The target is a DUF1987 domain-containing protein from Bacteroidota.

Target sequence: MKDLVLLTSPETPYFPEIRCYYNSAECRIMGESYMEDARKFYNPITEWIQQMLESEGKIKLSVRLIYFNTSTSRTLLQMLKMLALYRQKGANIQIEWSYPAEDPDLKNDIEDLCQEAGIDAHLIPM

Starting nanobody, numbered sequentially along the chain: QVQLVESGGGLVQAGGSLRLSCAASGSTSDIQLMGWYRQAPGKQRELVAAIVLPEYTLYADSVKGRFTLSRDNAKNTVYLQMNSLKPEDTAVYYCNVQADKAYWGQGTQVTVSS

Modelled complex:
């Protein structure tokens, strides 16, 4: 199972940066998520996380999206629901979700997603 | 390591078409993105089109509807079909492949005369 790394730069501000590492069982999603079809973008990340859970029974997911659109919200909800099912089966799942400290509306949106999915995340103000 | 071979540039009249190709070889199993950037003299390099594997494709607004990015079934070659070319499309076009790091072709000149 190989790492999944999608880097971004000022020249490529079109999608969030992705860093998923097999040896540390960690996946990071960082930046802003404006994609019109977020599902197509995130499907390989969701599949990577599912494979990590099937093979090693653990994952640390770190999310630092200072903005995400409705398409991303729907996609993240499905990812969280998948994580909730694996946790019910005994997987060791850690979710850290960073948000700008001055943006309580975004914090509330994140909490709503986690509640709907049935899984807790550690919310970290930045 | 990834090696890139670009081809297909040249001189064309406005309204014409060109097709660029970029073949990747070497350690290709780690490729996450393949695409094209361009740089005109005195301007910053800009995205033209890219595919985030396996299926998420994006285009710069200035080329939507005129340019089409496609990938060979072997998944190591991308093509940029450039139709309805305009003088402002004149630039050096660079293949870009992202795997463990970003790889860039040496560039191919596209010149669109009025």
């Amino acid at each position: 199972m190989k790492d999944l790394v999608l880097l971004t730069s000022p020249e490529t501000p079109y999608f969030p940066e992705i860093r998923c590492y097999y040896n540390s069982a960690e996946c990071r999603i960082m930046g802003e998520s404006y994609m019109e079809d977020a599902r197509k973008f995130y499907n390989p990340i969701t599949e990577w996380i599912q494979q990590m859970l099937e093979s090693e029974g653990k994952i640390k997911l770190s999310v630092r999206l200072i903005y995400f659109n409705t398409s991303t919200s729907r996609t993240l909800l499905q990812m969280l629901k998948m994580l909730a099912l694996y946790r019910q089966k005994g997987a060791n799942i850690q979710i850290e979700w960073s948000y700008p400290a001055e943006d309580p509306d975004l914090k509330n949106d994140i909490e709503d997603l986690c509640q709907e999915a049935g899984i807790d995340a550690h919310l970290i103000p930045m | 390591q990834v090696q890139l071979v670009e081809s297909g540039g040249g001189l064309v009249q406005a309204g014409g078409s060109l097709r660029l190709s970029c073949a990747a070889s070497g350690s290709t199993s780690d490729i996450q993105l393949m695409g094209w950037y361009r740089q005109a003299p005195g301007k910053q390099r800009e995205l033209v089109a890219a595919i985030v594997l396996p299926e998420y494709t994006l285009y710069a607004d200035s080329v939507k509807g005129r340019f089409t990015l496609s990938r060979d079934n072997a998944k190591n070659t991308v093509y940029l079909q450039m139709n309805s070319l305009k003088p402002e499309d004149t630039a050096v076009y660079y293949c870009n492949v992202q795997a463990d790091k970003a790889y860039w072709g040496q560039g191919t000149q596209v010149t669109v005369s009025s």

Every structure and outcome described here is a computed prediction, not a measurement.

## Candidate 1

Q: The binder's Val52, in CDR2, rests against the target's Leu6, Phe15 and Phe41. Is p.Val52Leu predicted to compromise binding relative to the starting design?

A: Yes, severely. The complex can no longer be modelled reliably. The longer side chain may not fit with the loop as it stands. The starting sequence remains the working design.

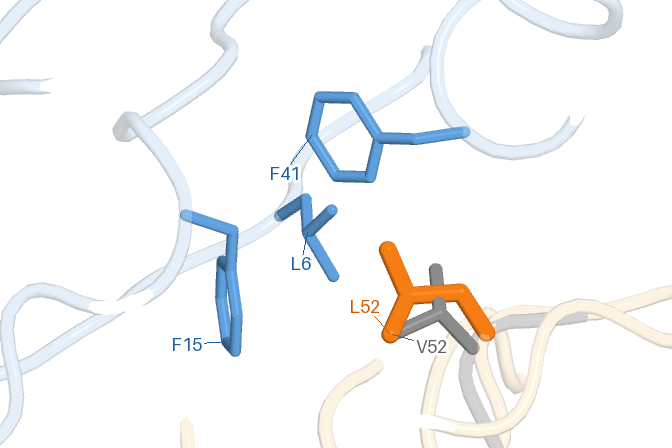
Replacement p.Val52Leu beside target Leu6, Phe15 and Phe41, with the old side chain gray, the new one orange and target residues blue. The close-ups each come from a single predicted structure, whose polar contacts are dashed; a bond that most other predictions lack is treated as absent in the text.

## Candidate 2

Q: Gln32, in CDR1, only grazes the target from Asp3 to Leu6. Is p.Gln32Asn favourable or unfavourable for predicted binding?

A: Strongly favourable, and it enters the working design. Asn32 settles against target Leu4. Binder Asp30 now meets target Lys2, while Ser29 loses its hydrogen bond there and Val52 leaves target Phe15. The shorter amide probably lets CDR1 sit more snugly against this strand.

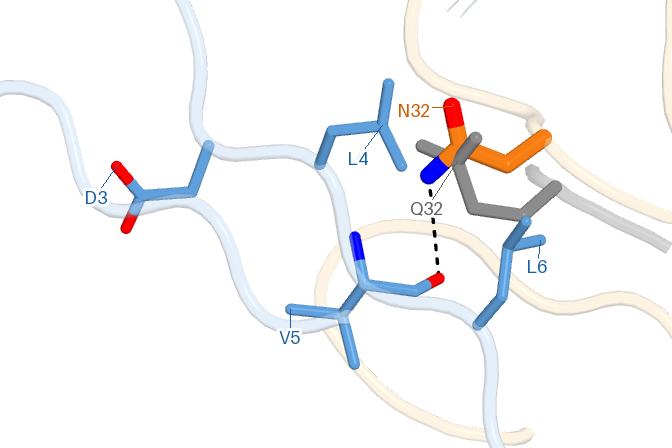
Replacement p.Gln32Asn with target Asp3, Leu4, Val5 and Leu6.

## Candidate 3

Q: In CDR2, Val52 now touches target Leu6 and Phe41, and Glu55 lies against target Lys40. Is the prediction for p.Val52Leu + p.Glu55Thr better, worse or a tie?

A: Much worse. No dependable binding arrangement emerges, and this pair alone cannot show which replacement is responsible. Neither is kept.

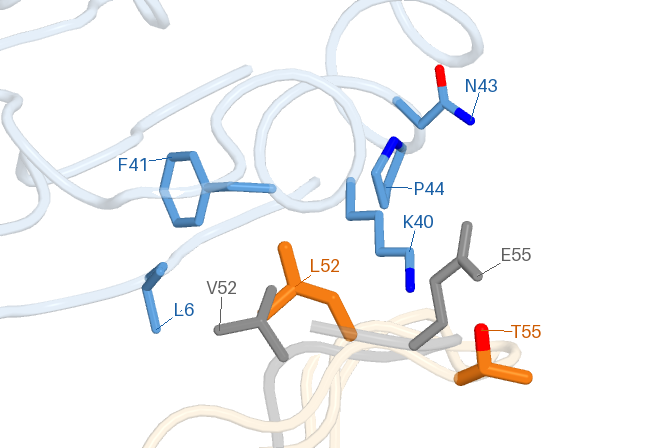
Replacements p.Val52Leu + p.Glu55Thr near target Leu6, Lys40, Phe41 and Pro44.

## Candidate 4

Q: Val52 still contacts target Leu6 and Phe41. Would you expect p.Val52Leu alone to bind more tightly or more loosely than the working design?

A: Far more loosely, by prediction, and it is dropped. Its placement is again uncertain. Leucine is enough to upset this version of the binder, so candidate 3 says little about Thr55.

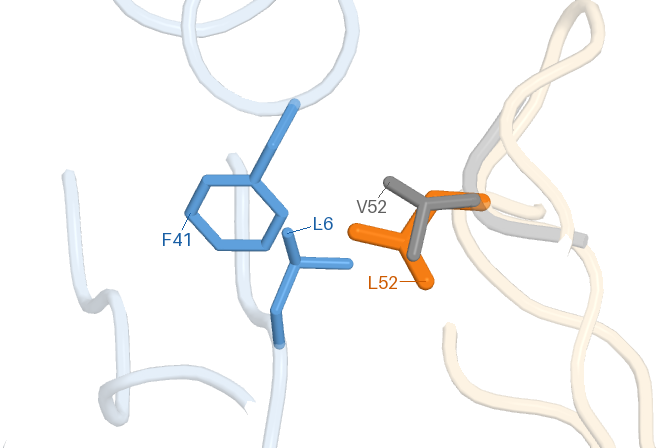
Replacement p.Val52Leu with target Leu6 and Phe41.

## Candidate 5

Q: In CDR2, Tyr56 touches target Met35, Asp37, Lys40 and Phe41, and Leu58 touches target Tyr14 and Phe15. In CDR3, Gln98 lies against target Leu7 and hydrogen-bonds to its backbone. Does p.Tyr56His + p.Leu58Met + p.Gln98Lys compromise predicted binding?

A: Yes, badly, and all are discarded. No trustworthy complex results. Shrinking the aromatic ring or exchanging the amide for a charge could each be costly, but the effects cannot be separated.

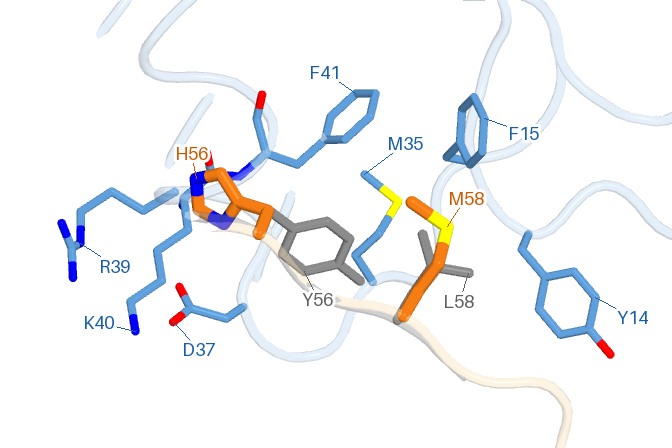
Replacements p.Tyr56His + p.Leu58Met, laid onto the earlier design's pose, near target Tyr14, Phe15, Met35, Asp37, Lys40 and Phe41.

## Candidate 6

Q: Asp30, in CDR1, forms a salt bridge with target Lys2. Val52 touches target Leu6 and Phe41, while Pro54, also in CDR2, has no lasting contact. Is p.Asp30Asn + p.Val52Leu + p.Pro54Gln predicted to be favourable or unfavourable?

A: Favourable, and all three are carried forward. Asn30 stays against target Lys2 without the salt bridge, Leu52 adds target Phe15, and Gln54 remains unengaged. Binder Leu53 gains target Leu4 and Leu6, and framework Leu47 forms a backbone hydrogen bond to target Tyr14, though Leu58 leaves target Phe15. Removing the rigid proline may let CDR2 accommodate the leucine that failed before, but no candidate isolates this.

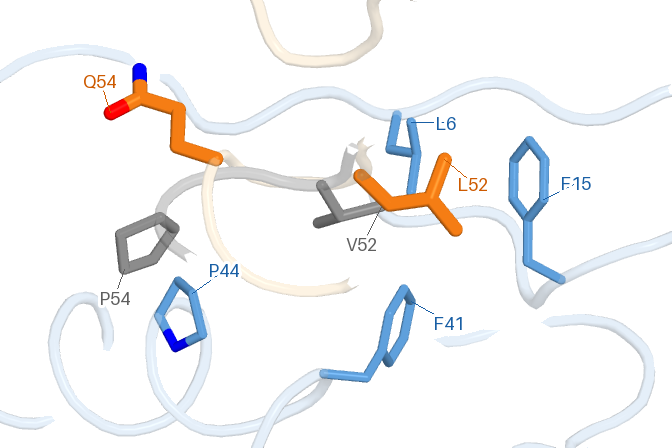
Replacements p.Val52Leu + p.Pro54Gln with target Leu6, Phe15, Phe41 and Pro44.

## Candidate 7

Q: Glu55 touches target Pro44 and sits near the like-charged target Glu47. Gln98 holds its hydrogen bond to the target's Leu7 backbone. How would you tag the prediction for p.Glu55Leu + p.Gln98Tyr: better, worse or tie?

A: Worse by a wide margin, so neither stays. The binder shifts, Leu55 finds no stable partner, and Tyr98 lies against target Asp3 and Val5 instead. Binder Leu33 loses target Phe15, and Leu53 loses target Phe41. The Gln98 hydrogen bond may have helped hold the binder in register.

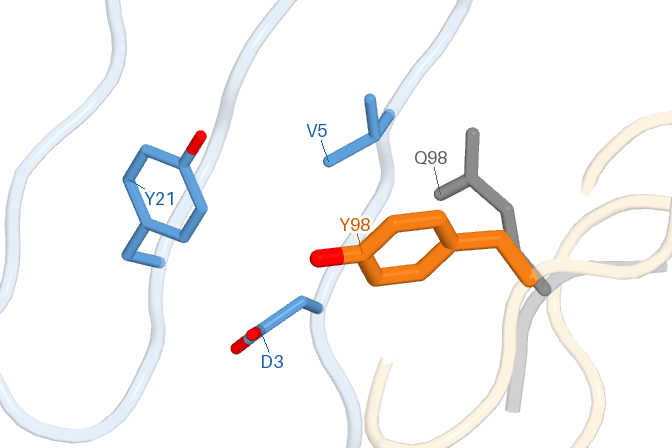
Replacement p.Gln98Tyr, with the old binder laid onto the new pose, near target Asp3, Val5 and Tyr21.

## Candidate 8

Q: Leu53, in CDR2, nestles among target Leu4, Leu6, Phe41, Pro44 and Ile45. Is p.Leu53Phe expected to bind more tightly or more loosely?

A: Much more loosely in the prediction, so leucine stays. Phe53 keeps these neighbours except Ile45. Binder Glu55 loses target Pro44, and Tyr56 loses target Lys40. A flat ring probably fits this hydrophobic hollow less well than a branched chain, displacing the loop.

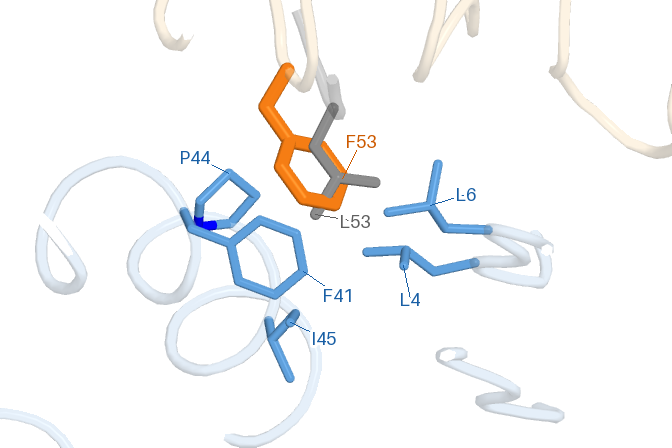
Replacement p.Leu53Phe among target Leu4, Leu6, Phe41, Pro44 and Ile45.

## Candidate 9

Q: Tyr56 lies against target Met35, Asp37, Lys40 and Phe41 and hydrogen-bonds to the target's Glu36 backbone. Does p.Tyr56Glu compromise modelled binding?

A: Yes, greatly, and it is rejected. The binder cannot be placed with confidence. Glutamate likely fails because it removes the ring's broad surface and brings negative charge toward the target's acidic Glu36 and Asp37.

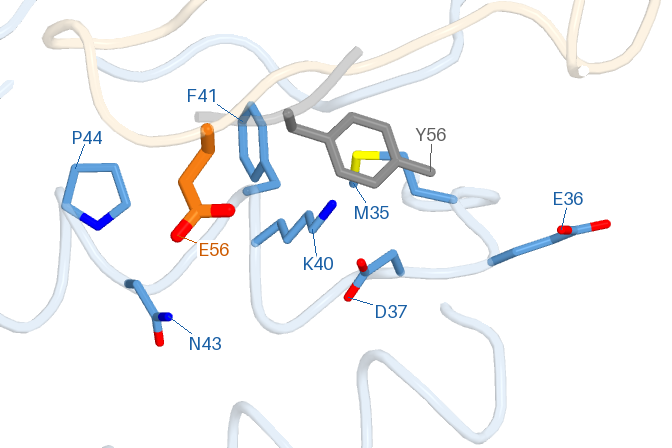
Replacement p.Tyr56Glu near target Met35, Glu36, Asp37, Lys40 and Phe41.

## Candidate 10

Q: Asn32 now hydrogen-bonds to the target's Val5 backbone. Thr57 in CDR2 and Lys101 in CDR3 make no consistent contact. Is p.Asn32Arg + p.Thr57Ile + p.Lys101Arg favourable or unfavourable for predicted binding?

A: Very unfavourable, and none is retained. Arg32 bonds to the target's Asp3 backbone instead and touches target Leu4, while Ile57 and Arg101 stay unengaged. Binder Leu52 loses target Leu6, and Leu53 loses target Leu4. The long arginine is the likeliest cause, though it is not tested alone.

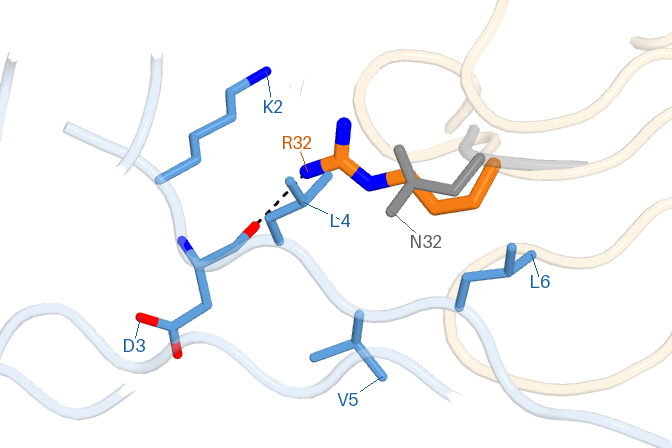
Replacement p.Asn32Arg beside the target stretch from Lys2 to Leu6.

## Candidate 11

Q: Leu52 contacts target Leu6, Phe15 and Phe41, and Glu55 touches target Pro44, near target Glu47. Is p.Leu52Met + p.Glu55Val computed to be better, worse or tied?

A: Far worse, and the pair is set aside. Met52 keeps the same partners, while Val55 touches target Lys40 and Pro44 and makes a backbone hydrogen bond to that lysine. The binder's framework gains target Thr12 but loses its bond to target Tyr14, and binder Leu33 leaves target Phe15. These mixed changes do not clearly explain so large a drop.

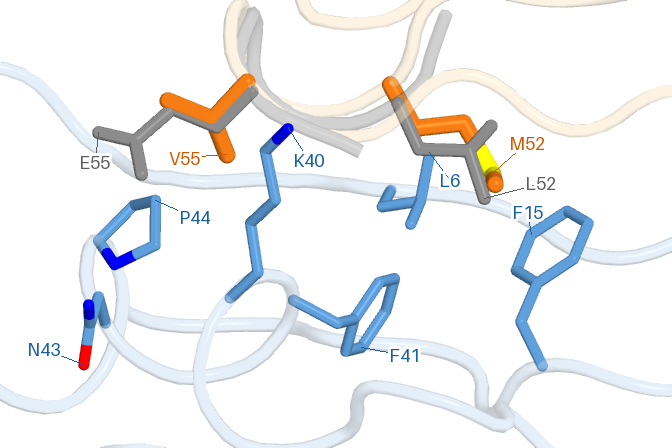
Replacements p.Leu52Met + p.Glu55Val with target Leu6, Phe15, Lys40, Phe41 and Pro44.

## Candidate 12

Q: Glu55 still sits by target Pro44 and Glu47, and Asp100, in CDR3, has no settled contact. Would you predict tighter or looser binding for p.Glu55Thr + p.Asp100Gly?

A: Tighter, the prediction says, and both join the working design. Thr55 touches target Lys40 and Pro44 and hydrogen-bonds to that lysine's backbone. Gly100 brushes target Val5, and binder Leu47 gains target Phe15. A small hydroxyl-bearing side chain plausibly suits this helix while relieving charge repulsion, but glycine may share the credit.

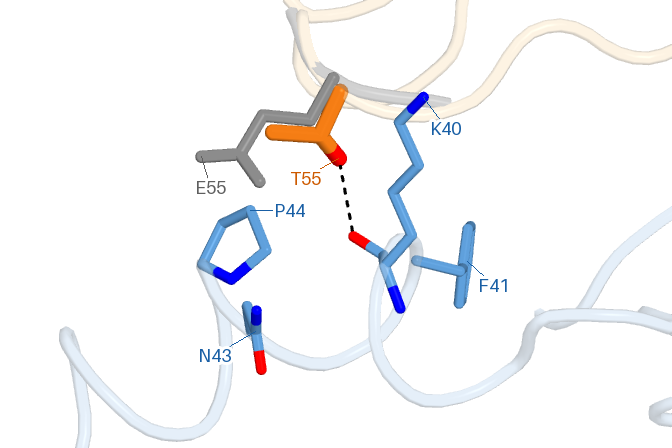
Replacement p.Glu55Thr beside target Lys40, Phe41, Asn43 and Pro44.

## Candidate 13

Q: Leu53 touches target Leu6, Phe41, Pro44 and Ile45. Tyr56 meets target Met35, Asp37 and Phe41 and bonds to the target's Glu36 backbone, and Leu58 touches target Tyr14. Does p.Leu53Trp + p.Tyr56Val + p.Leu58Ile compromise predicted binding?

A: Yes, and the working design stands. Trp53 gains target Leu4 and a hydrogen bond to the target's Phe41 backbone, but misses Ile45. Val56 reaches only target Lys40, and Ile58 adds target Phe15. The gains probably cannot offset losing the tyrosine's contacts, although the replacements are not separated.

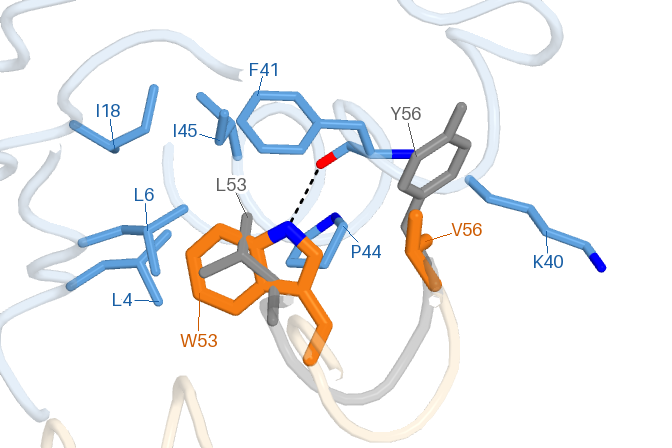
Replacements p.Leu53Trp + p.Tyr56Val near target Leu4, Leu6, Lys40, Phe41, Pro44 and Ile45.

## Candidate 14

Q: In CDR1, Asn30 touches target Lys2 and hydrogen-bonds to the target's Asp3 backbone, while Leu33 rests on target Leu6 and Phe15. Is p.Asn30Gly + p.Leu33Phe expected to be favourable or unfavourable?

A: Unfavourable, so neither is adopted. Gly30 only skims target Lys2, and Phe33 finds no new partners. Binder Arg45 gains a salt bridge to target Glu11, but Leu47 loses target Phe15 and its bond to target Tyr14. The missing amide, the bulkier ring or both could be responsible.

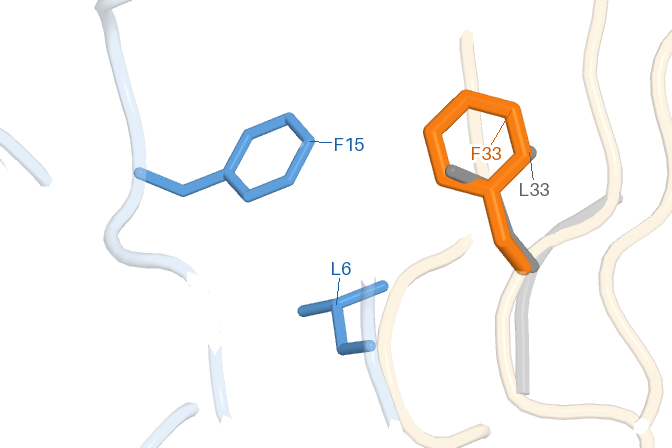
Replacement p.Leu33Phe with target Leu6 and Phe15.

## Candidate 15

Q: Leu53 sits among target Leu6, Phe41, Pro44 and Ile45. Which tag fits the prediction for p.Leu53Tyr: better, worse or tie?

A: Worse, and greatly so; leucine is retained. Tyr53 keeps only target Leu6 and Pro44. Binder Asn32 loses its bond to target Val5, and Leu52 leaves target Phe15, despite new framework contacts with target Glu11 and Thr12. Like the other aromatics here, tyrosine misses Ile45, suggesting that rings are the wrong shape for the hollow.

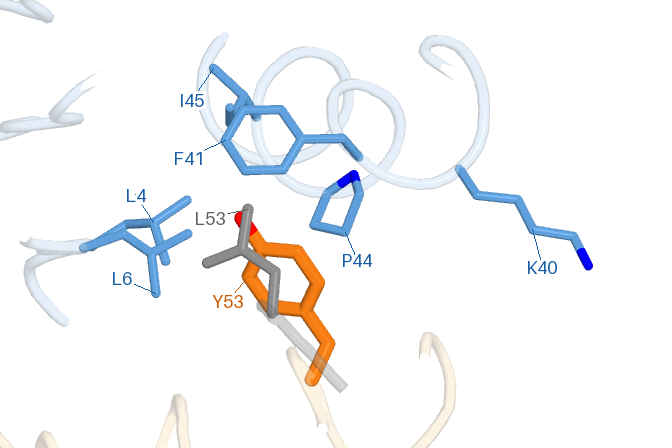
Replacement p.Leu53Tyr near target Leu4, Leu6, Phe41, Pro44 and Ile45.

## Candidate 16

Q: Asn32 hydrogen-bonds to the target's Val5 backbone. Thr55 bonds to the target's Lys40 backbone and touches target Pro44, and Gly100 grazes target Val5. Is p.Asn32Lys + p.Thr55Glu + p.Gly100Asp modelled to bind more tightly or more loosely?

A: Far more loosely in the model, and none is kept. Lys32 touches target Leu4, Glu55 keeps only target Pro44, and Asp100 is unengaged. Both hydrogen bonds vanish, as does binder Asn30's hold on target Lys2 and Asp3. Undoing candidate 12 probably accounts for part of the loss, and a long side chain at position 32 may add to it.

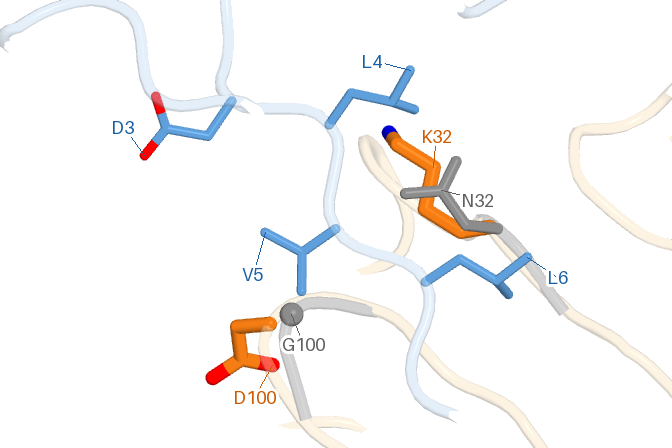
Replacements p.Asn32Lys + p.Gly100Asp near target Asp3, Leu4, Val5 and Leu6.

## The resulting design

The best design overall is candidate 12, which carries p.Asp30Asn + p.Gln32Asn + p.Val52Leu + p.Pro54Gln + p.Glu55Thr + p.Asp100Gly. Its interface is confidently modelled, and its predicted binding is far better than the starting design's.

Final sequence: QVQLVESGGGLVQAGGSLRLSCAASGSTSNINLMGWYRQAPGKQRELVAAILLQTYTLYADSVKGRFTLSRDNAKNTVYLQMNSLKPEDTAVYYCNVQAGKAYWGQGTQVTVSS

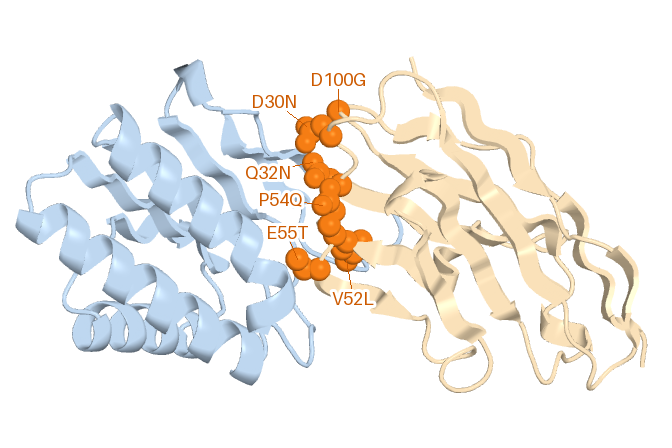
The whole final complex, with the target pale blue, the binder pale orange and side chains that differ from the start as orange spheres.

## What this target wants

The predictions favour leucines at binder positions 33, 52 and 53, covering the target's hydrophobic surface of Leu6, Phe15, Phe41, Pro44 and Ile45. Leu52 depends on context, succeeding only once Asn30 and Gln54 accompany it. Binder Tyr56 supplies a broad ring against target Met35, Asp37 and Phe41, while Leu47 and Leu58 flank target Tyr14.

Around this core, they favour neutral polar side chains that hydrogen-bond to the target's backbone: Asn30 to Asp3, Asn32 to Val5, Thr55 to Lys40, Tyr56 to Glu36 and Gln98 to Leu7. The clearest gain from a single replacement comes from shortening position 32 to asparagine.

They disfavour aromatic rings at position 53 and glutamate at 56. With less certainty, because the replacements come in groups, they also argue against long basic side chains at 32, an acid at 55 and giving up Gln98.